Side-chain substitutions in a nanobody against a bacterial cupin domain-containing protein

The target was a cupin domain-containing protein from bacteria.

Target sequence: MTGDRFDRVNINDAVRSPTCAHGGFGTIEFARLLDHDDVDGECNFVDLAVVPPGASIGRHRHGPDEEEYYLVLDGSGTMRRDGVEFRVRAGDLIRNAPRGEHALDNDGDTPIRLFVFEVRVTPAAAAQ

Starting nanobody, numbered sequentially along the chain: QVQLVESGGGLVQPGGSLRLSCAASRSISGIYEVGWYRQAPGKERESVASHYIDGSTYYADSVKGRFTISRDNAKNTVYLQMNSLKPEDTAVYYCTTDDRGDRAGSWGQGTQVTVSS

Here is the predicted structure of the unmutated complex.
Amino acid sequence: MTGDRFDRVNINDAVRSPTCAHGGFGTIEFARLLDHDDVDGECNFVDLAVVPPGASIGRHRHGPDEEEYYLVLDGSGTMRRDGVEFRVRAGDLIRNAPRGEHALDNDGDTPIRLFVFEVRVTPAAAAQ
Amino acid sequence: QVQLVESGGGLVQPGGSLRLSCAASRSISGIYEVGWYRQAPGKERESVASHYIDGSTYYADSVKGRFTISRDNAKNTVYLQMNSLKPEDTAVYYCTTDDRGDRAGSWGQGTQVTVSS
């Protein structure tokens, strides 16, 4: 396992599993493409998420060392982040900051496909 | 799989106090985040308080200074001390855990808190 951890994967071939994400509506499909054990760096995971029409990633808050990114591959929807509501569409890269709260609703009629990864942020206070 | 059971809810007058408890089915000492959410009728669930593995905490602005989250790793229990309760705190309170990267999370069944004269 240690010699060839992640060479290449086509996200369209990844096996997706249904889940109710963070208490949201309906179920989404997600595939964990990489997790922490697959990498040498401070990457917590890399996922593909597919949010069908009417489903959502429920509102949730990240910890103090969790920095997450969404890249919208396809579809459009409504994101709520730290009290602000805005539309997202294919090509948007969205940073979900540490300690932040966010949700994503698919209020359209086509699936949203997301590339998601999260990195671990080293707190600066201890570096004094 | 962590199973979570909340207790300690009830009816209380404004200005009163309650202590919620959440018993976990296995050790919580290594769990990244334990926390409390609440949901009032007709409202979306909202984060109330969290306790992270590094000892830091989060509190919603509406409860800051009135609520205190703690965990007792020896008893596998998460607590929420709620002081100076207001009618606006009326909700079902859910205990949660997040072991980093768990999309589903673990949630209890909830305990009702009602603040009413």
């Amino acid at each position: 396992m240690t010699g060839d951890r992640f060479d290449r994967v086509n996200i369209n071939d990844a096996v997706r599993s249904p889940t109710c994400a963070h208490g949201g509506f309906g179920t989404i499909e997600f595939a964990r493409l990489l997790d922490h054990d697959d990498v040498d760096g401070e990457c917590n995971f890399v996922d593909l998420a597919v949010v069908p029409p009417g489903a959502s990633i429920g509102r949730h808050r990240h910890g103090p060392d969790e920095e997450e990114y969404y890249l919208v591959l396809d579809g459009s929807g409504t994101m709520r982040r730290d009290g602000v509501e805005f539309r997202v569409r294919a090509g948007d890269l969205i940073r979900n900051a540490p300690r932040g709260e966010h949700a994503l609703d698919n209020d359209g009629d086509t699936p949203i496909r997301l590339f998601v990864f999260e990195v671990r942020v080293t707190p600066a206070a201890a570096a004094q | 799989q962590v199973q979570l059971v909340e207790s300690g809810g009830g009816l209380v007058q404004p200005g009163g106090s309650l202590r919620l408890s959440c018993a976990a089915s296995r050790s919580i000492s290594g769990i990244y985040e334990v926390g409390w959410y609440r949901q009032a009728p007709g409202k979306e669930r909202e984060s109330v308080a969290s306790h992270y593995i590094d000892g830091s905490t989060y509190y919603a602005d509406s409860v800051k200074g009135r609520f205190t989250i703690s965990r007792d790793n020896a008893k596998n229990t998460v607590y929420l001390q709620m002081n100076s309760l207001k009618p606006e705190d009326t909700a079902v309170y859910y205990c949660t855990t997040d072991d980093r990267g768990d999309r589903a999370g673990s949630w209890g069944q909830g305990t009702q808190v009602t603040v009413s004269s």

All structures and changes in binding described here were predicted by computation, not measured.

(1) The starting nanobody served as the first reference, and a variant changed its Tyr32 to Phe and Tyr58 to Gly. Tyr32, in CDR1, had rested against target Gly63, Asp65 and Glu66 and hydrogen-bonded to Asp65. Tyr58, in CDR2, had packed against and hydrogen-bonded to target Arg61. The variant scored far below the reference. It could not be placed reliably on the target, and the cost of losing a hydroxyl could not be separated from that of losing a whole side chain.

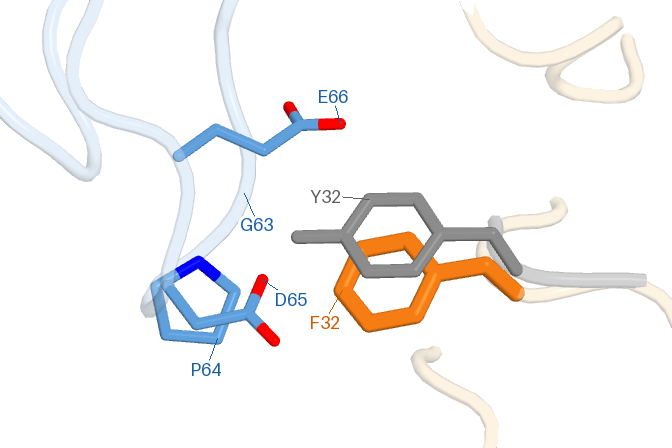
Tyr32 to Phe overlaid on the earlier pose, with the old side chain gray, the new one orange and target Gly63, Pro64, Asp65 and Glu66 blue. Only one of the repeated predictions is pictured each time, with dashes for its possible hydrogen bonds; only those that persist from model to model count as bonds in the text.

(2) Tyr32 to Phe was next paired with Asp54 to Gly, at a CDR2 position that had only grazed target Pro64. The modelled interaction became much weaker, again with no dependable binding orientation. Phenylalanine cannot donate tyrosine's hydrogen bond to target Asp65, which offered a plausible common cause, although the glycine might also have contributed.

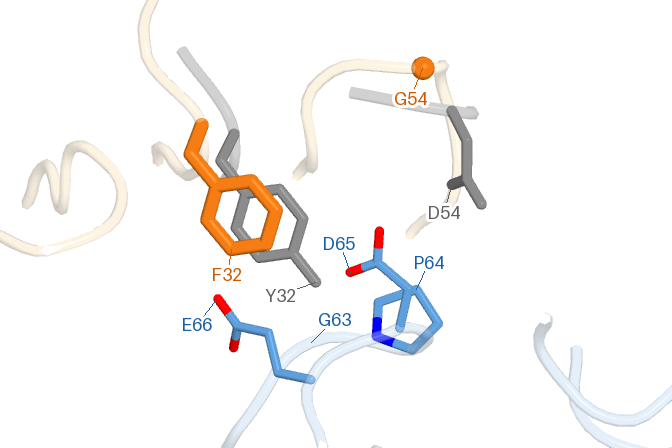
Tyr32 to Phe and Asp54 to Gly, beside target Gly63, Pro64, Asp65 and Glu66.

(3) Ser56 to Gly removed a small CDR2 side chain that had lightly touched target Pro64. This variant was expected to be a weaker binder. The glycine made no lasting contact, and framework Glu44 lost its packing and salt bridge with target Arg59. A more flexible CDR2 may have altered how the nanobody sat.

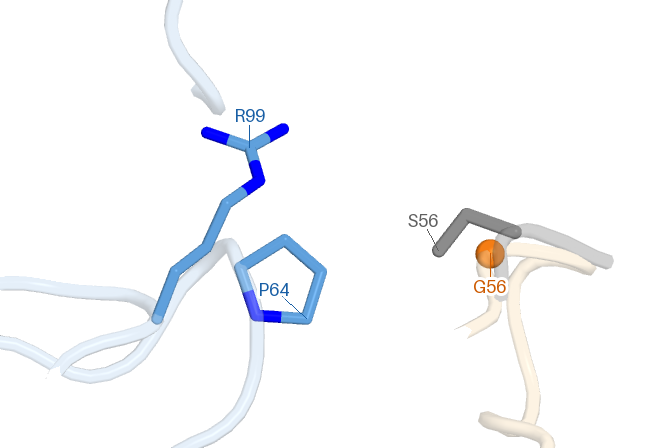
Ser56 to Gly, with target Pro64 and Arg99.

(4) In CDR3, Arg103 was changed to Tyr. The arginine had lain against target Phe30 and Phe45, formed salt bridges with Asp47 and Glu68, and shared a backbone hydrogen bond with His22, while sitting near the like charge of target Arg32. The variant scored above the reference and replaced it. Tyrosine kept the backbone bond, packed against target Thr19, Ala21, Phe30 and Asp47, and hydrogen-bonded to Asp47. A neutral ring probably suited this partly nonpolar site, giving Asp47 a partner without repelling Arg32.

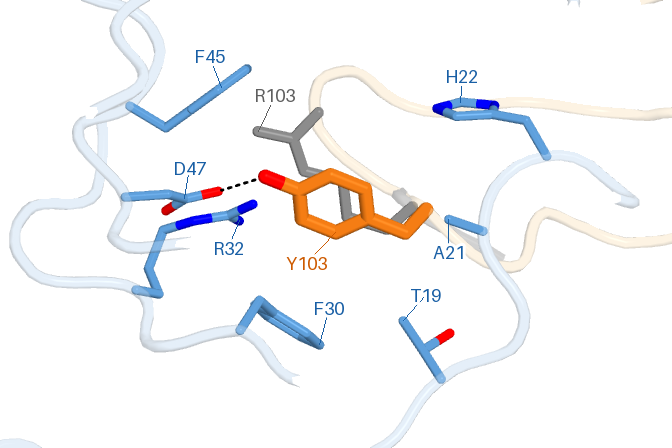
Arg103 to Tyr, among target Thr19, Ala21, His22, Phe30, Arg32, Phe45 and Asp47.

(5) With Tyr103 in place, Tyr32 to Phe was combined with Asp54 to Asn. Tyr32 had contacted target Gly63 and Glu66 and hydrogen-bonded to Asp65, while Asp54 had brushed Pro64. A much weaker binder was predicted, and no reliable complex emerged. Three different pairings with Phe32 had now behaved alike, which pointed to the missing hydroxyl without isolating it.

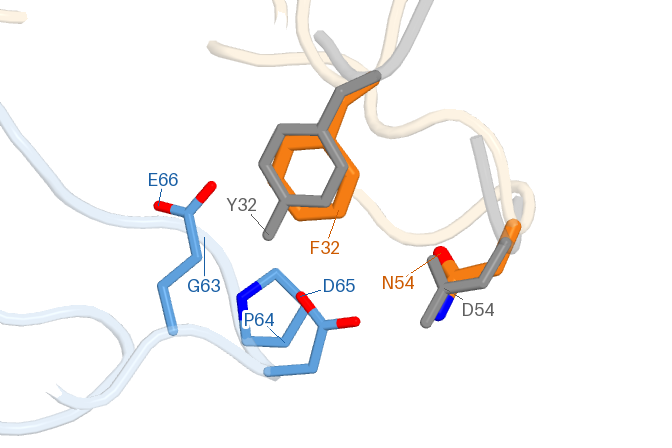
Tyr32 to Phe and Asp54 to Asn, near target Gly63, Pro64, Asp65 and Glu66.

(6) Ile53 to Glu and Tyr103 to Trp were made together. Ile53, in CDR2, had no persistent contact, whereas Tyr103 had engaged target Thr19, Ala21, His22, Phe30 and Asp47. The modelled interaction got stronger, and both substitutions entered the reference. Tryptophan preserved the hydrogen bonds to His22 and Asp47 and packed against target Thr19, Ile28, Phe30, Ala49, Ile57 and Val116, although binder Arg100 stopped packing against target Asn44. Since Glu53 found no steady partner, fuller occupation of a hydrophobic pocket seemed the likelier explanation, but the two effects were not separated.

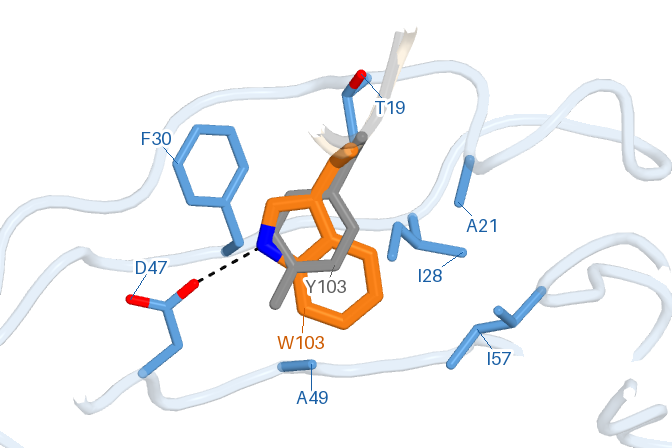
Tyr103 to Trp, among target Thr19, Ala21, Ile28, Phe30, Asp47, Ala49 and Ile57.

(7) Tyr52 to Arg replaced a CDR2 ring that had lain over target Gly63 and Pro64. The variant scored far below the reference, and its position on the target was uncertain. A glycine and proline surface offers a flat ring good support but provides no countercharge, so a flexible, charged side chain was probably a poor match.

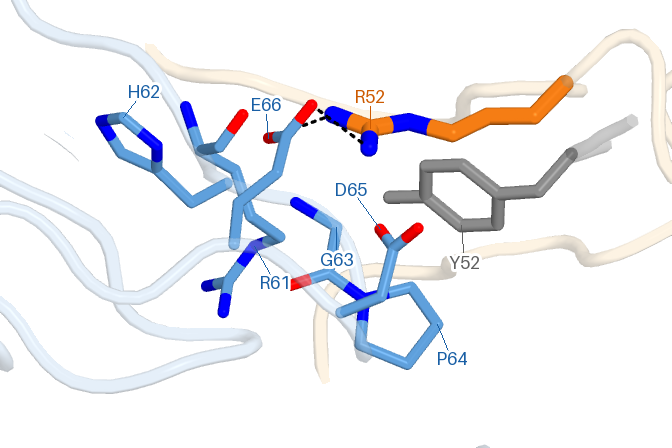
Tyr52 to Arg, alongside the target segment from Arg61 to Glu66.

(8) Asp98 to Arg reversed the charge of a CDR3 residue that had made only glancing contact with target His22. The result was expected to be a stronger binder and became the reference. Arg98 formed a salt bridge with target Glu66, while binder Arg100 gave up its own bridge to that residue and kept the one to Asp65. The gain may have come from giving each acidic residue its own arginine while removing a nearby negative charge.

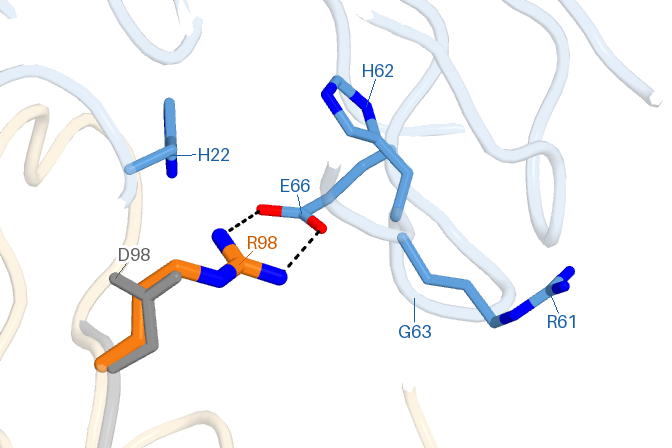
Asp98 to Arg, with target His22, Arg61, His62, Gly63 and Glu66.

(9) Arg98 to Asn was combined with Gly101 to Leu, also in CDR3. Arg98 had bridged to target Glu66, and the backbone of Gly101 had hydrogen-bonded to target Arg32. The modelled interaction weakened greatly. Asn98 merely brushed target His22, while Leu101 kept the backbone bond and pressed against target Asn44 and Phe45. The nanobody shifted: its Tyr32 left Asp65 and Glu66 for target His62, and its Tyr37 bonded to the backbone of target His22. The lost salt bridge, the added bulk or both could have been responsible.

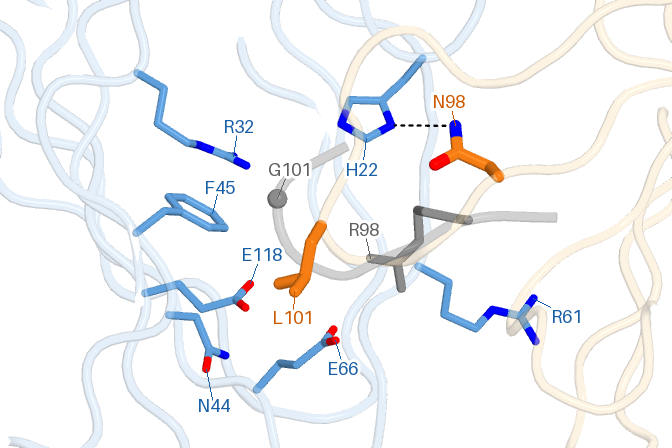
Gly101 to Leu and Arg98 to Asn, with target residues including His22, Arg32, Asn44, Phe45 and Glu66.

(10) Trp103 to Ser was paired with Ala104 to Gln. Trp103 had filled the hydrophobic pocket, and its neighbor had skimmed target Thr19, Cys20 and His22. This variant scored below the reference. Serine made only faint contact with target His22, Phe30 and Arg32, and glutamine with Thr19. Emptying the pocket probably cost more than binder Arg100 recovered by newly packing against target Asn44 and Arg120, though Gln104 may have played a part.

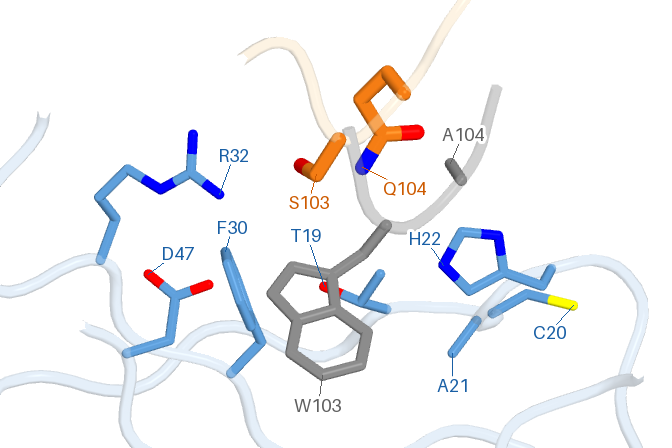
Trp103 to Ser and Ala104 to Gln, with target Thr19 through His22, Phe30, Arg32 and Asp47.

(11) Asp99 to Trp altered a CDR3 residue that had no regular contact with the target. Predicted binding was essentially unchanged, and the reference was retained. The tryptophan found no stable partner either, although binder Arg100 regained packing against target Asn44. A large hydrophobic side chain apparently added little where it had no target surface to cover.

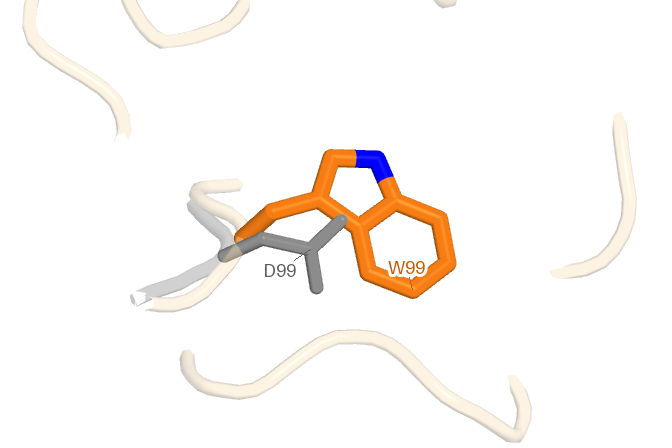
Asp99 to Trp, with no target residue near enough to be drawn.

(12) Glu33 to Asp, in CDR1, accompanied Ser56 to Tyr. The original residues had just reached target Arg61 and Pro64, respectively. The variant scored about level with the reference and was not carried forward. Asp33 still grazed Arg61, and Tyr56 packed against target Pro64 and Arg99. New hydrogen bonds joined binder Tyr32 to target Glu66 and binder Arg98 to the backbone of target Arg61. The contacts did not explain why these additions brought no gain.

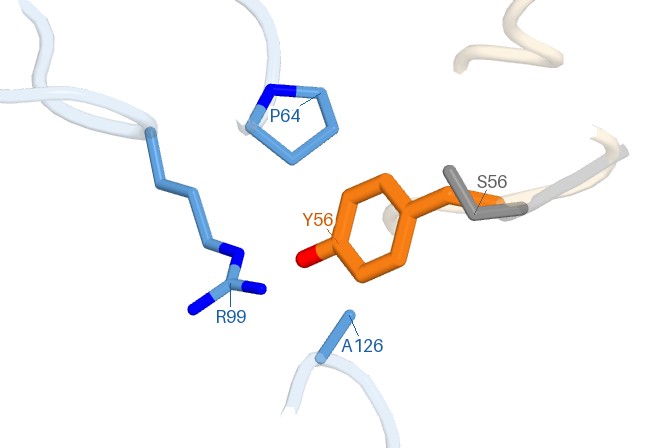
Ser56 to Tyr, near target Pro64, Arg99 and Ala126.

(13) Arg100 to His replaced a CDR3 residue that had formed a salt bridge with target Asp65 while lying close to the positive charge of target Arg120. The modelled interaction stayed about as strong, and the reference stood. Histidine packed against and hydrogen-bonded to target Asn44 and Glu66. These contacts, together with reduced repulsion, may have offset the lost bridge.

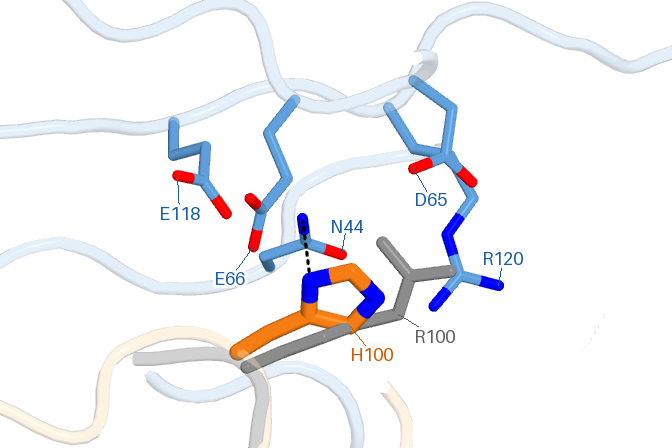
Arg100 to His, with target Asn44, Asp65, Glu66, Glu118 and Arg120.

(14) Gly101 to Leu was made alone, at the residue whose backbone had bonded to target Arg32. The variant was expected to be a far weaker binder. The bond survived and leucine again met target Asn44 and Phe45, but binder Tyr32 lost its packing against target Asp65. Leucine was therefore costly even with Arg98 present, perhaps because the loop needed glycine's small size or unusual backbone freedom.

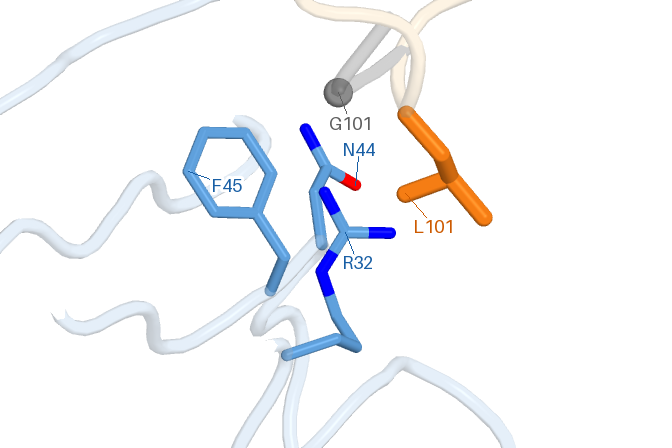
Gly101 to Leu, beside target Arg32, Asn44 and Phe45.

(15) Trp103 to Thr exchanged the ring system that had occupied the pocket and hydrogen-bonded to target Asp47 for a short polar branch. The modelled interaction got weaker. Threonine held the backbone bond to target His22 but packed only against Thr19 and Ala21. It was probably too short to reach Asp47 or the rest of the pocket.

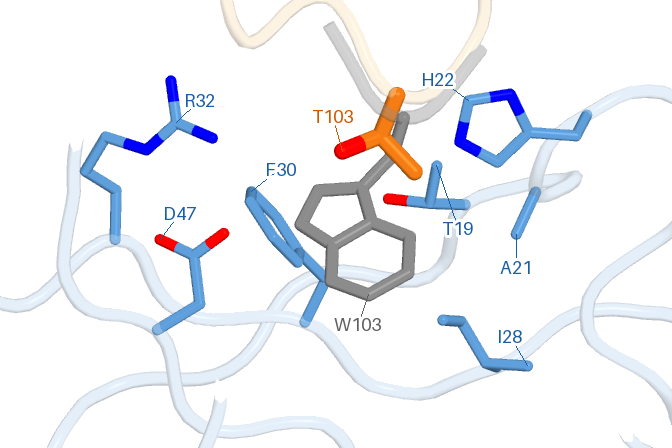
Trp103 to Thr, among target Thr19, Ala21, His22, Ile28, Phe30, Arg32 and Asp47.

(16) Trp103 to Val replaced the same pocket-filling residue with a short nonpolar branch. This variant also scored below the reference. Valine kept the backbone bond and touched target Thr19, Ala21 and Phe30, but lost the contacts with Ile28, Asp47, Ala49, Ile57 and Val116. Hydrophobic character alone seemed insufficient without reach and a side-chain hydrogen-bond donor.

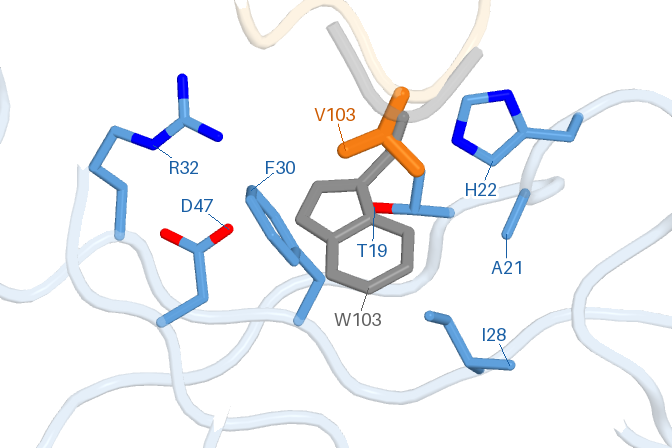
Trp103 to Val, among target Thr19, Ala21, His22, Ile28, Phe30, Arg32 and Asp47.

(17) Asp102 to His changed a CDR3 residue in marginal contact with target His22. A weaker binder was predicted. The new histidine touched His22 just as lightly, so direct contacts did not account for the difference.

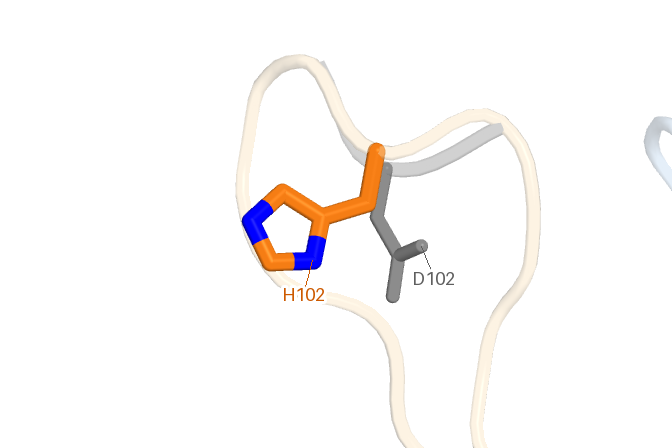
Asp102 to His, with no target residue close enough to be shown.

(18) Tyr32 to Lys put a positive charge in place of the ring that had covered target Gly63, Asp65 and Glu66 and hydrogen-bonded to Asp65. The variant scored far below the reference. Lysine formed salt bridges with both acids and packed against Glu66, and binder Glu53 no longer lay near the like charge of Asp65. Even favorable charge pairing apparently could not replace a rigid ring carrying a well-placed hydroxyl, a reading consistent with the Phe32 variants.

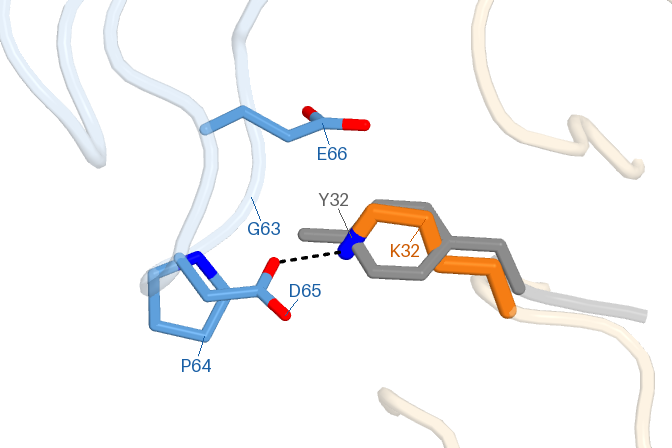
Tyr32 to Lys, beside target Gly63, Pro64, Asp65 and Glu66.

The best design overall was variant 8, which differed from the start by Ile53 to Glu, Asp98 to Arg and Arg103 to Trp. It was expected to be a far stronger binder than the starting nanobody, and its interface was predicted with confidence.

Final sequence: QVQLVESGGGLVQPGGSLRLSCAASRSISGIYEVGWYRQAPGKERESVASHYEDGSTYYADSVKGRFTISRDNAKNTVYLQMNSLKPEDTAVYYCTTRDRGDWAGSWGQGTQVTVSS

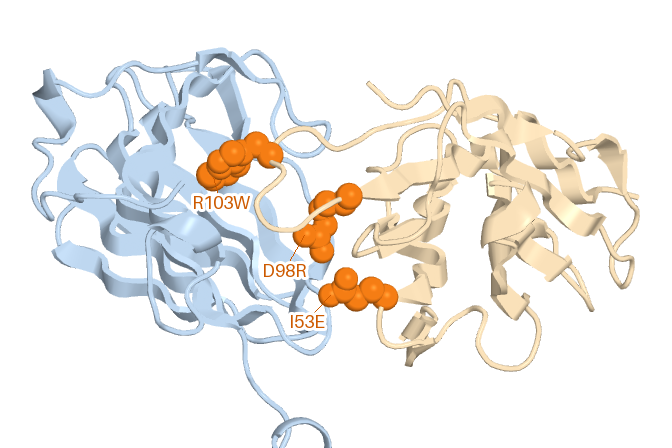
The whole final complex, with the target pale blue, the nanobody pale orange and the side chains that differ from the start as orange spheres.

The predictions favored a binder that engaged two regions of the target. The pocket lined by target Ile28, Phe30, Ala49, Ile57 and Val116 was best served by a large aromatic residue at binder position 103, with tryptophan hydrogen-bonding to Asp47 and, through its backbone, to His22. The target segment from Gly63 to Glu66 favored tyrosines at binder positions 32 and 52 and an arginine at 98 to pair with Glu66. Binder Tyr37 and Tyr58 added contacts with target Arg61, and binder Glu44 with target Arg59 and Arg80, although none was varied alone.

Elsewhere in the binder, the predictions favored keeping Gly101 and Asp102, accepted either arginine or histidine at 100, and were indifferent to tryptophan at 99. They argued against small residues at 103, leucine at 101, glycine at 56, a positive side chain in place of Tyr32 or Tyr52, and probably loss of the Tyr32 hydroxyl. Additional contacts and salt bridges did not by themselves ensure stronger predicted binding, particularly when Tyr32 was disturbed.